# Substitutions in a nanobody against an SRPBCC family protein

The target is an SRPBCC family protein from the Terrabacteria group.

Target sequence: MSIDIDAPPEAVWPYLVEPEKTMEWFTALKRFDWTSEPGGVGSTFYWLEEASGRQFNINFETTEWEPNRVFAYRMTDGDFFKSYDERWTIDEIPGGCRFTFNDHIVFPYGPIGWIIGYFAARNAATEGAEIRENLKRIVEAEAN

Starting nanobody, numbered sequentially along the chain: EVQLVESGGGLVQAGGSLRLSCVASGITVEDGILAWYRQPPGNERDWVATIIEDEEFYADSVKGRFTVSRDNAKNTLYLQMNSLEPEDTATYYCWDFWTEIWGQGTLVTVSS

Co-folded model of the target and the binder:
């Protein structure tokens, strides 16, 4: 899932890794705390996500870290999900950059979890579009 | 607060029909992911049916006999059970995927 942003990668990066900036555009995210020194492979952080009338506590470990290019992480402990892996990338393009959001989330509860995974994959472009547009709008406003 | 309240259970003879209802509050049946489960005596809860974005999904054991549906205006999930068999005897539960909240259940007994 990608969006083109009329700003350099350096303008986007803080919005991936600085808690207050991340929470400006990722509105489901109600809390983001680094639980180690921020940044670098092996760093750890905590999220409180809110969706569908419930809050989810999730602890993550950073698996890839390339400033202004890649932030990837994997759930190490959490309330609900079987697994939760995400990879955020920023690629330079003419006139700006391309932000890409790749997730791999495995839901619990056997057959229902599989069905939900199917719908999440089918609807990914629609469900994530507003959040990605938030990032674009905020970053472009700050750059200009 | 999310609450789910099942009703419609009872005693019915094999071959009969019954309609279960699950009234939701604190969430909407349109936005939630609600499912029917059942727990036969002495067994674990088994998934029965769910409806997501107007698509219906069923366990193999109930396909063709059970129909899941919803009424958004009444905020209610339904399970129409036809051609009931003694092995359908169970406590039937409504359940929300995201909040993991269960209703209290409604007992269905199918006599031979």
């Amino acid at each position: 899932m990608s969006i083109d942003i009329d700003a350099p990668p350096e303008a986007v990066w803080p919005y991936l890794v600085e808690p207050e900036k991340t929470m400006e555009w990722f509105t489901a995210l109600k809390r983001f705390d680094w639980t180690s020194e921020p940044g670098g492979v092996g760093s750890t952080f905590y999220w409180l996500e809110e969706a569908s009338g419930r809050q989810f506590n999730i602890n993550f470990e950073t698996t890839e870290w390339e400033p202004n290019r890649v932030f990837a992480y994997r759930m190490t402990d959490g309330d609900f999900f079987k697994s939760y892996d995400e990879r955020w990338t920023i690629d330079e393009i003419p006139g700006g950059c391309r932000f890409t959001f790749n997730d791999h989330i495995v839901f619990p509860y056997g057959p229902i979890g599989w069905i939900i995974g199917y719908f999440a994959a089918r609807n990914a472009a629609t469900e994530g579009a507003e959040i990605r547009e938030n990032l674009k709008r905020i970053v472009e406003a700050e750059a200009n | 607060e999310v609450q789910l309240v099942e009703s419609g259970g009872g005693l019915v003879q094999a071959g009969g029909s019954l309609r279960l209802s699950c009234v939701a509050s604190g969430i909407t049946v349109e936005d939630g992911i609600l499912a029917w489960y059942r727990q036969p005596p002495g067994n674990e809860r088994d998934w029965v049916a769910t409806i997501i974005e107007d698509e219906e999904f069923y366990a193999d054991s109930v396909k063709g006999r059970f129909t899941v549906s919803r009424d958004n205006a009444k905020n209610t999930l339904y399970l129409q059970m036809n051609s009931l068999e003694p092995e359908d005897t169970a406590t039937y539960y409504c359940w929300d995927f995201w909040t993991e909240i269960w209703g209290q259940g409604t007992l269905v007994t199918v006599s031979s």

All structures and binding outcomes here come from computation rather than measurement.

## W95I/W98F

W95I/W98F in the binder's CDR3: keep or toss, binding-wise?

Result: Toss; predicted binding worsens sharply. In the starting design, our first incumbent, Trp95 rests against target Tyr109 and Ile112. Binder Trp98 meets target Ser52, Phe80, Phe107 and Ile116 and makes a backbone hydrogen bond with Arg54. The mutant cannot be placed reliably. Smaller side chains may leave this hydrophobic surface underfilled, though we cannot apportion the blame.

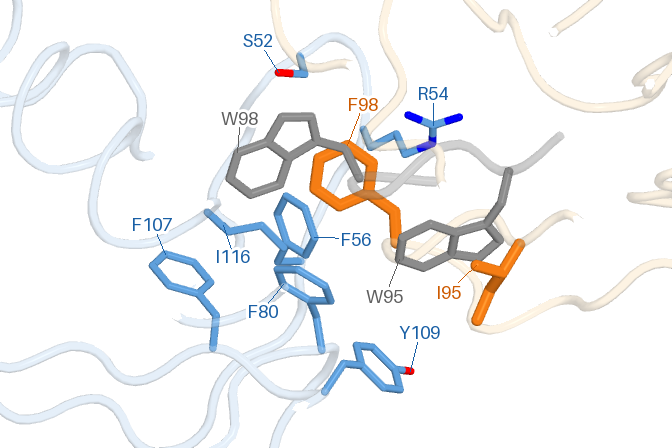
W95I/W98F, with old side chains in gray, new ones in orange and target residues, including Phe80, Phe107 and Tyr109, in blue. Each close-up shows one of several predicted models, with close polar atoms joined by dashes; only those that persist from model to model count as bonds in the text.

## F97I/W98H

Relative to the incumbent, would F97I/W98H be expected to raise or lower binding?

Result: Lower it, most likely, and by a lot. Binder Phe97 sits among target Phe80, Phe107, Tyr109, Ile112 and Ile116, sharing much of that patch with its neighbour Trp98. No dependable binding mode emerges for the mutant, which suggests that a smaller aliphatic group and a polar ring together stand in poorly for this aromatic pair.

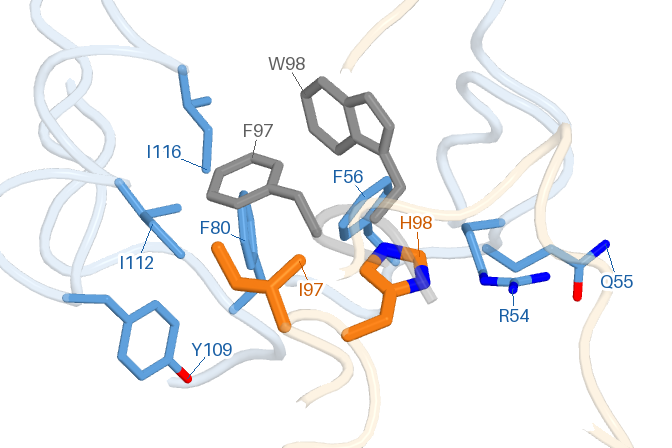
F97I/W98H beside target Phe56, Phe80, Tyr109, Ile112 and Ile116.

## T99H

Now, T99H in CDR3: good idea or bad idea for binding?

Result: Good idea; predicted affinity rises, and this mutant becomes the incumbent. Histidine, like threonine, only grazes target Ser52, Gly53 and Arg54, so the benefit may be indirect. Binder Trp98 gains contact with target Phe56, and binder Glu53 no longer lies near the like charge of target Glu127.

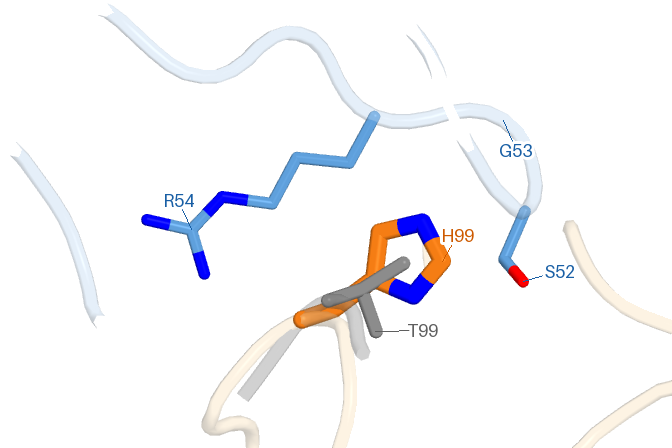
T99H beside target Ser52, Gly53 and Arg54.

## I33A

Should we prioritize I33A, in CDR1, when choosing which binders to make?

Result: Yes; computed binding rises, and I33A joins T99H in the incumbent. Ile33 presses against target Ile116, which alanine hardly reaches. Binder Ile52 loses target Ile115, but binder Phe97 gains target Pro108 and Gly113, and binder His99 now hydrogen-bonds to the backbone of target Gly53. Removing a branched side chain may let CDR3 settle closer.

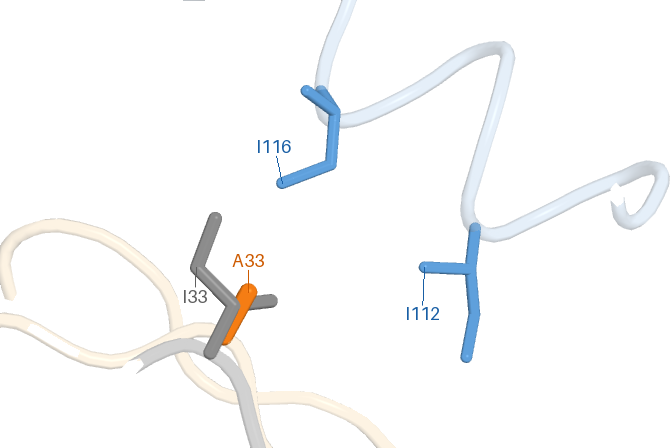
I33A beside target Ile112 and Ile116.

## A33K

Compare the A33K mutant with the incumbent: which is predicted to bind more tightly?

Result: Neither; they look equivalent, so Ala33 stays. Lysine restores packing against target Ile116 without evident benefit. Its flexible chain can presumably lie along the isoleucine while pointing its charge elsewhere.

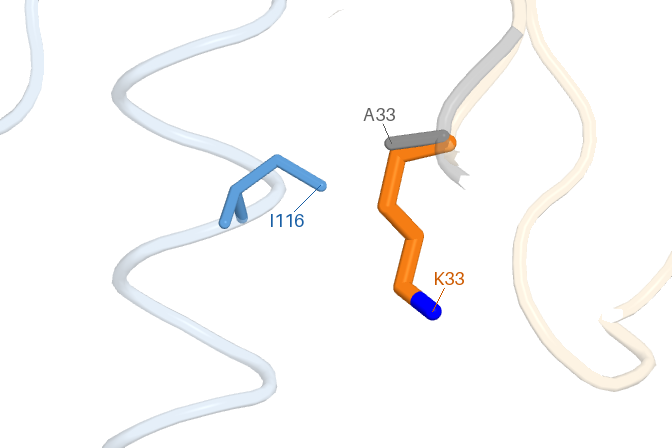
A33K beside target Ile116.

## F57D

F57D in CDR2: do we keep it or toss it?

Result: Toss it; modelled binding is far worse. Binder Phe57 lies against Ile115 and Phe119 on a target helix, and with aspartate there is no convincing complex to inspect. The likely cost is twofold: a lost ring, and a carboxylate facing a nonpolar surface.

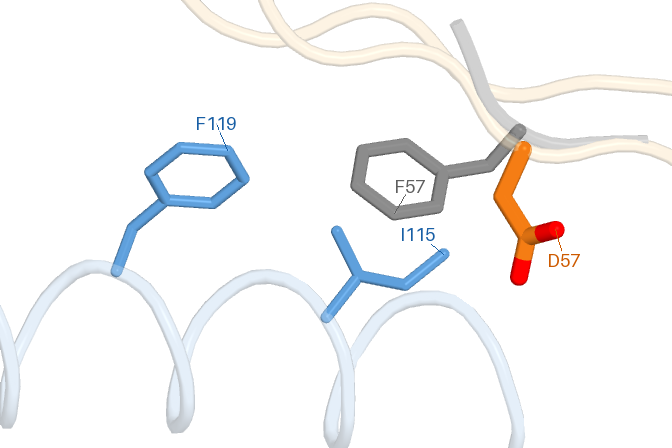
F57D laid onto the incumbent's pose, beside target Ile115 and Phe119.

## E55W/H99E

Would you expect E55W/H99E to raise or lower binding relative to the incumbent?

Result: Lower it substantially, the prediction says. Glu55 in the binder's CDR2 contacts target Phe119 and forms a salt bridge with Arg122, while binder His99 bonds to the backbone of target Gly53. Tryptophan cannot supply that charge pairing, but the mutant's placement is uncertain, and either substitution could be responsible.

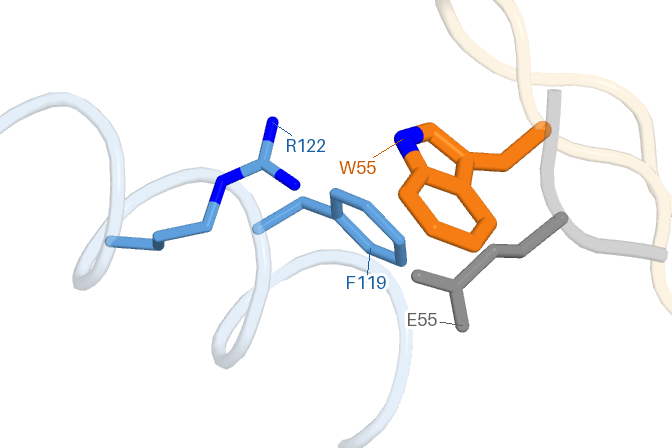
E55W beside target Phe119 and Arg122.

## T50F/I52Y

How about T50F/I52Y in CDR2: good idea or bad idea?

Result: Good idea; predicted affinity rises, and both substitutions enter the incumbent. Where Thr50 only brushes target Ile112, Phe50 covers Ile112, Ile115 and Ile116. Binder Tyr52 keeps isoleucine's contact with target Phe119 and adds Ile116.

In exchange, the binder's framework Trp47 loses target Ile115, and its Glu53 loses a salt bridge to target Arg122. Fuller coverage of the hydrophobic helix seems to outweigh those losses, though this mutant cannot separate the two rings' contributions.

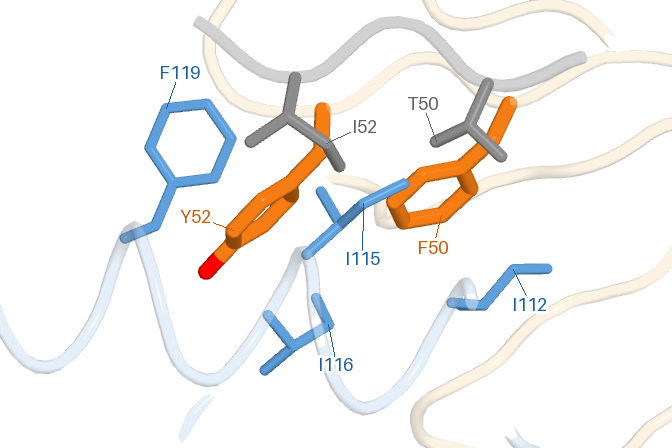
T50F/I52Y beside target Ile112, Ile115, Ile116 and Phe119.

## E53Q

Does E53Q in CDR2 deserve priority among the binders we might make?

Result: Not particularly; expected binding is about the same, and Glu53 stays. Glutamine preserves both the packing against target Phe119 and the hydrogen bond to Asn123, so the charge appears dispensable here.

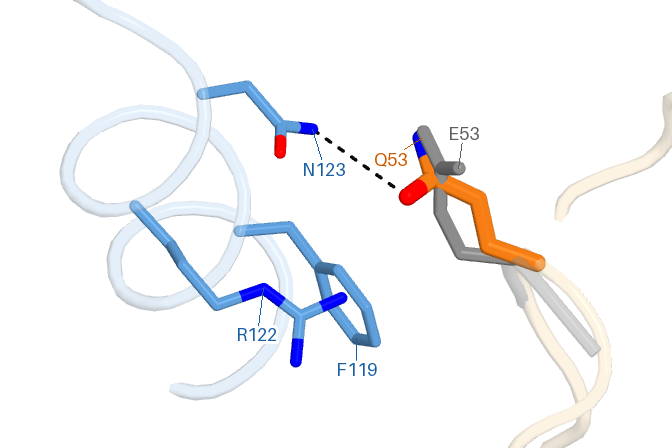
E53Q beside target Phe119, Arg122 and Asn123.

## A33D

Set the A33D mutant beside the incumbent: which should bind more tightly?

Result: The incumbent, by a wide predicted margin. Alanine's faint contact with target Ile116 gives way to no stable contact at all. Despite some new packing elsewhere, binder Phe50 loses target Ile116, binder Phe97 loses target Phe107, and the hydrogen bond to target Asn123 disappears. Aspartate holds its charge close to the backbone, perhaps too near the hydrophobic interface to stay solvated.

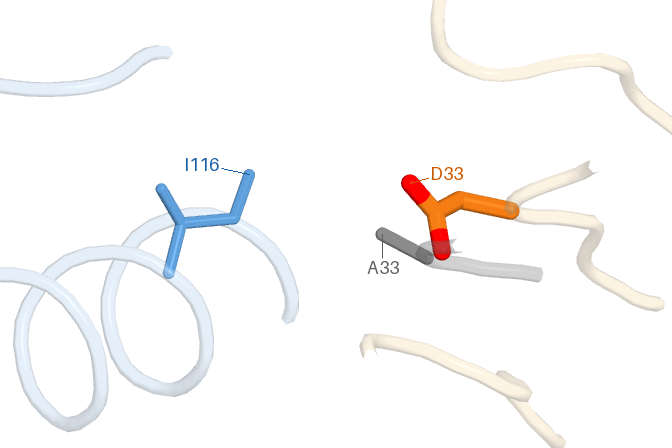
A33D beside target Ile116.

## Y52I/H99N

Y52I/H99N: keep or toss?

Result: Toss; computed binding worsens. Binder residue 52 retains target Phe119 but gives up Ile116. Binder Asn99 merely skims target Arg54 and lacks histidine's hydrogen bond to Gly53. Either loss could matter, and the returning salt bridge between binder Glu53 and target Arg122 apparently cannot compensate.

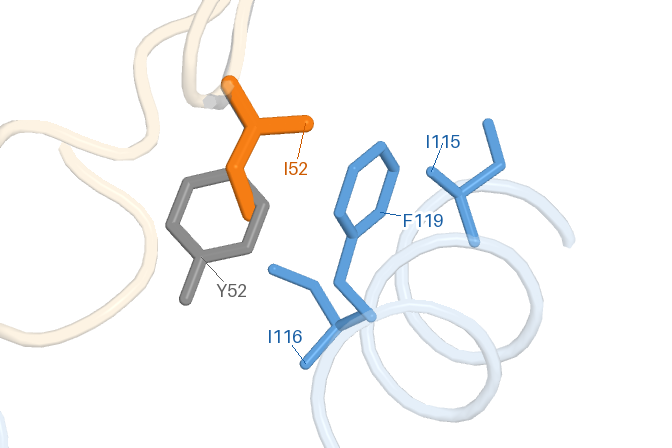
Y52I beside target Ile115, Ile116 and Phe119.

## A33Y

Against the incumbent, is A33Y expected to raise or lower binding?

Result: Most likely lower it, and steeply. Tyrosine packs against target Ile116, which alanine only grazes, but binder Trp98 loses that same residue and binder His99 loses its bond to target Gly53. A rigid, bulky ring here may crowd CDR3 out of position.

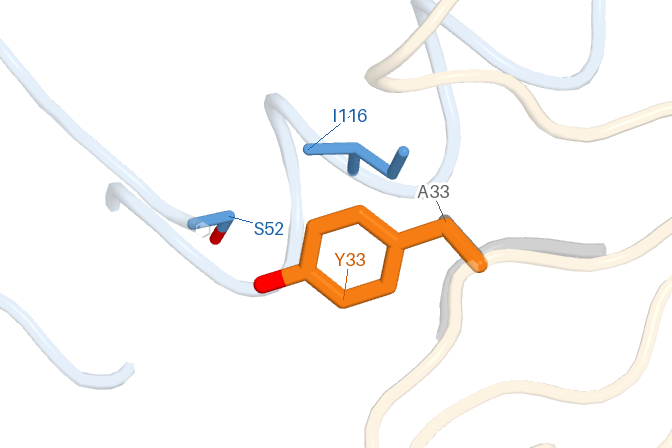
A33Y beside target Ser52 and Ile116.

## F50I/E53Q

And F50I/E53Q: good idea or bad idea for binding?

Result: Bad idea; predicted binding drops. Binder Ile50 holds target Ile112 and Ile116 but misses Ile115. Binder Gln53 keeps the bond to target Asn123 but leaves Phe119, and binder Trp98 loses target Phe56. Since E53Q alone is neutral, suspicion falls on isoleucine's shorter reach at position 50.

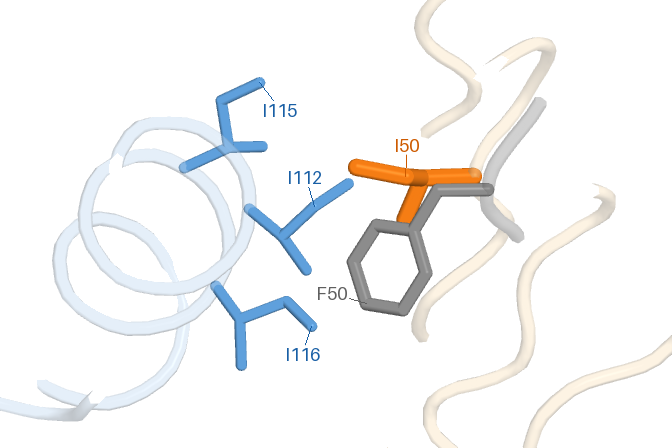
F50I beside target Ile112, Ile115 and Ile116.

## Y52E

Should we prioritize Y52E?

Result: No, deprioritize it; modelled binding falls. Glutamate still touches target Ile116 and Phe119, and binder Glu53 regains its salt bridge to target Arg122, while binder Trp98 loses target Phe56. A carboxylate probably suits these nonpolar partners less well than a ring does.

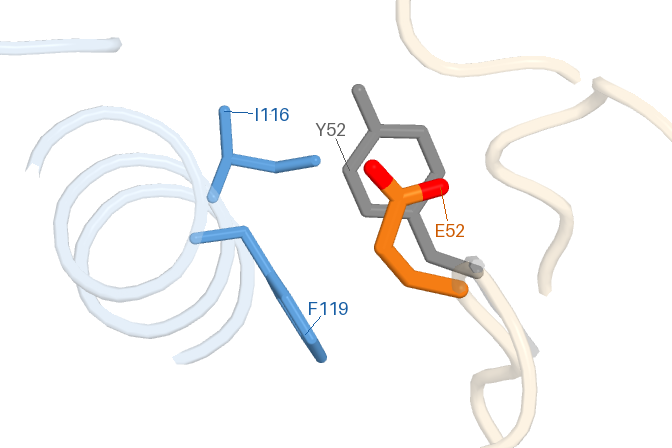
Y52E beside target Ile116 and Phe119.

## E55M/F97I

Compare E55M/F97I with the incumbent: which has the tighter predicted binding?

Result: The incumbent does, by far. Binder Met55 keeps target Phe119 but cannot form the salt bridge with Arg122, and binder Ile97 no longer reaches target Phe107. The bond to target Asn123 also goes, as do binder Trp95's contact with target Ile112 and binder Trp98's with target Phe56. Both substitutions plausibly contribute.

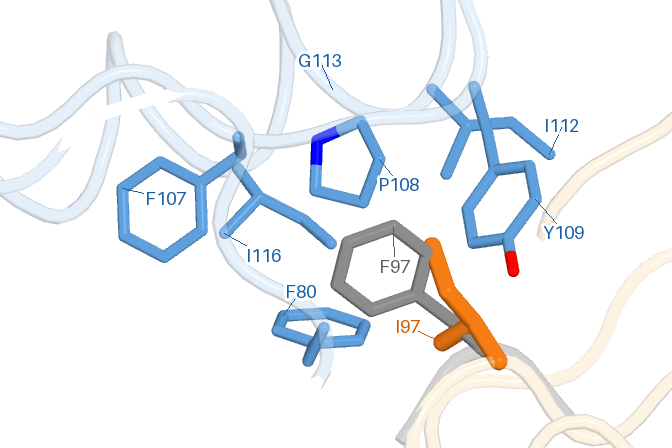
F97I beside target Phe80, Phe107, Tyr109, Ile112 and Ile116.

## E53Q/E55I

Binding-wise, is E53Q/E55I one to keep or to toss?

Result: Toss; predicted binding is much weaker. Binder Ile55 still meets target Phe119, but the Arg122 salt bridge is gone. Binder Gln53 retains target Asn123 and loses Phe119, while binder Trp98 loses target Phe56. With E53Q harmless alone, the missing charge at position 55 is the likeliest cause.

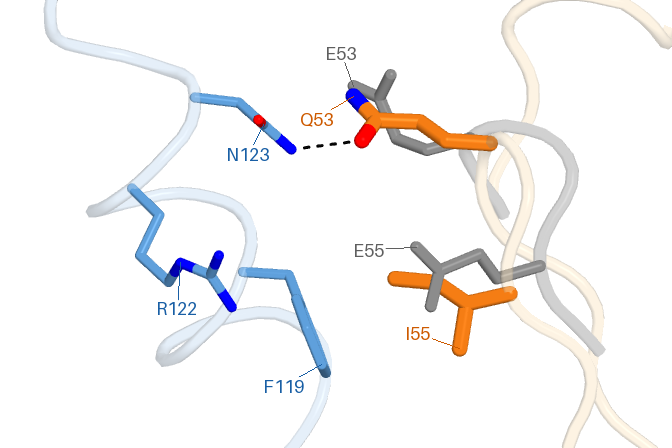
E53Q/E55I beside target Phe119, Arg122 and Asn123.

## F50M

Would F50M be expected to raise or lower binding relative to the incumbent?

Result: Neither; it likely leaves binding about unchanged, and Phe50 stays. Methionine contacts target Ile112 and Ile115 but not Ile116, while binder Trp47 and Tyr52 both pick up target Ile115. A long, flexible hydrophobic chain seems able to replace the ring.

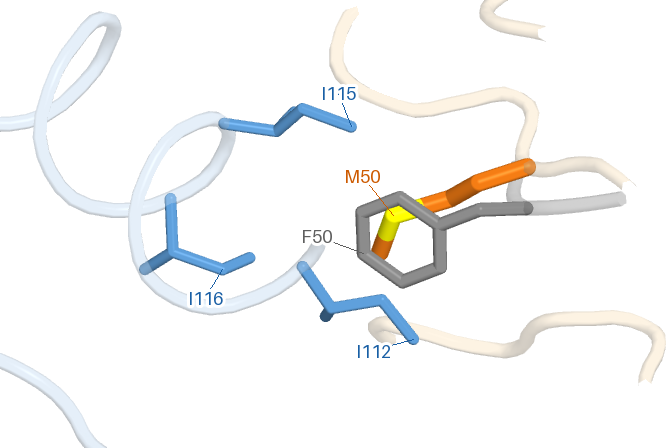
F50M beside target Ile112, Ile115 and Ile116.

## I33A/T50F/I52Y/T99H

The best design overall carries I33A/T50F/I52Y/T99H. It is predicted to bind far better than the starting nanobody, with a confidently modelled interface.

Final sequence: EVQLVESGGGLVQAGGSLRLSCVASGITVEDGALAWYRQPPGNERDWVAFIYEDEEFYADSVKGRFTVSRDNAKNTLYLQMNSLEPEDTATYYCWDFWHEIWGQGTLVTVSS

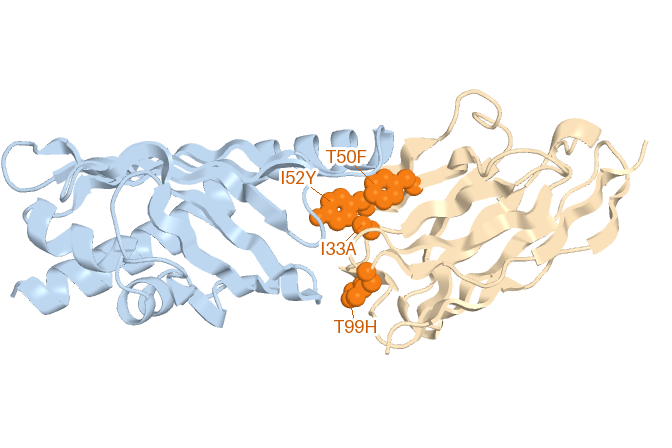
The whole final complex, with the target in pale blue, the binder in pale orange and the I33A/T50F/I52Y/T99H side chains as orange spheres.

So what does this target want? The predictions favor broad hydrophobic coverage of its helix at Ile112, Ile115, Ile116 and Phe119. The binder supplies that through phenylalanine or methionine at 50, Tyr52 and Phe57, supported by framework Tyr37 and Trp47. They also favor keeping binder Trp95, Phe97 and Trp98 over the patch around target Phe80, Phe107 and Tyr109, although these aromatics are tested only in double mutants.

Around that core, the favored binder has Glu55 paired with target Arg122, His99 by the backbone of target Gly53, and glutamate or glutamine at 53 for target Asn123. Binder Glu100 pairs with target Arg54 but is never varied. Binder position 33 is best left small, though flexible lysine is tolerated. The predictions argue against aspartate or tyrosine at 33, acids at 52 or 57, shrinking the CDR3 aromatics, and trading Glu55 for a hydrophobic residue.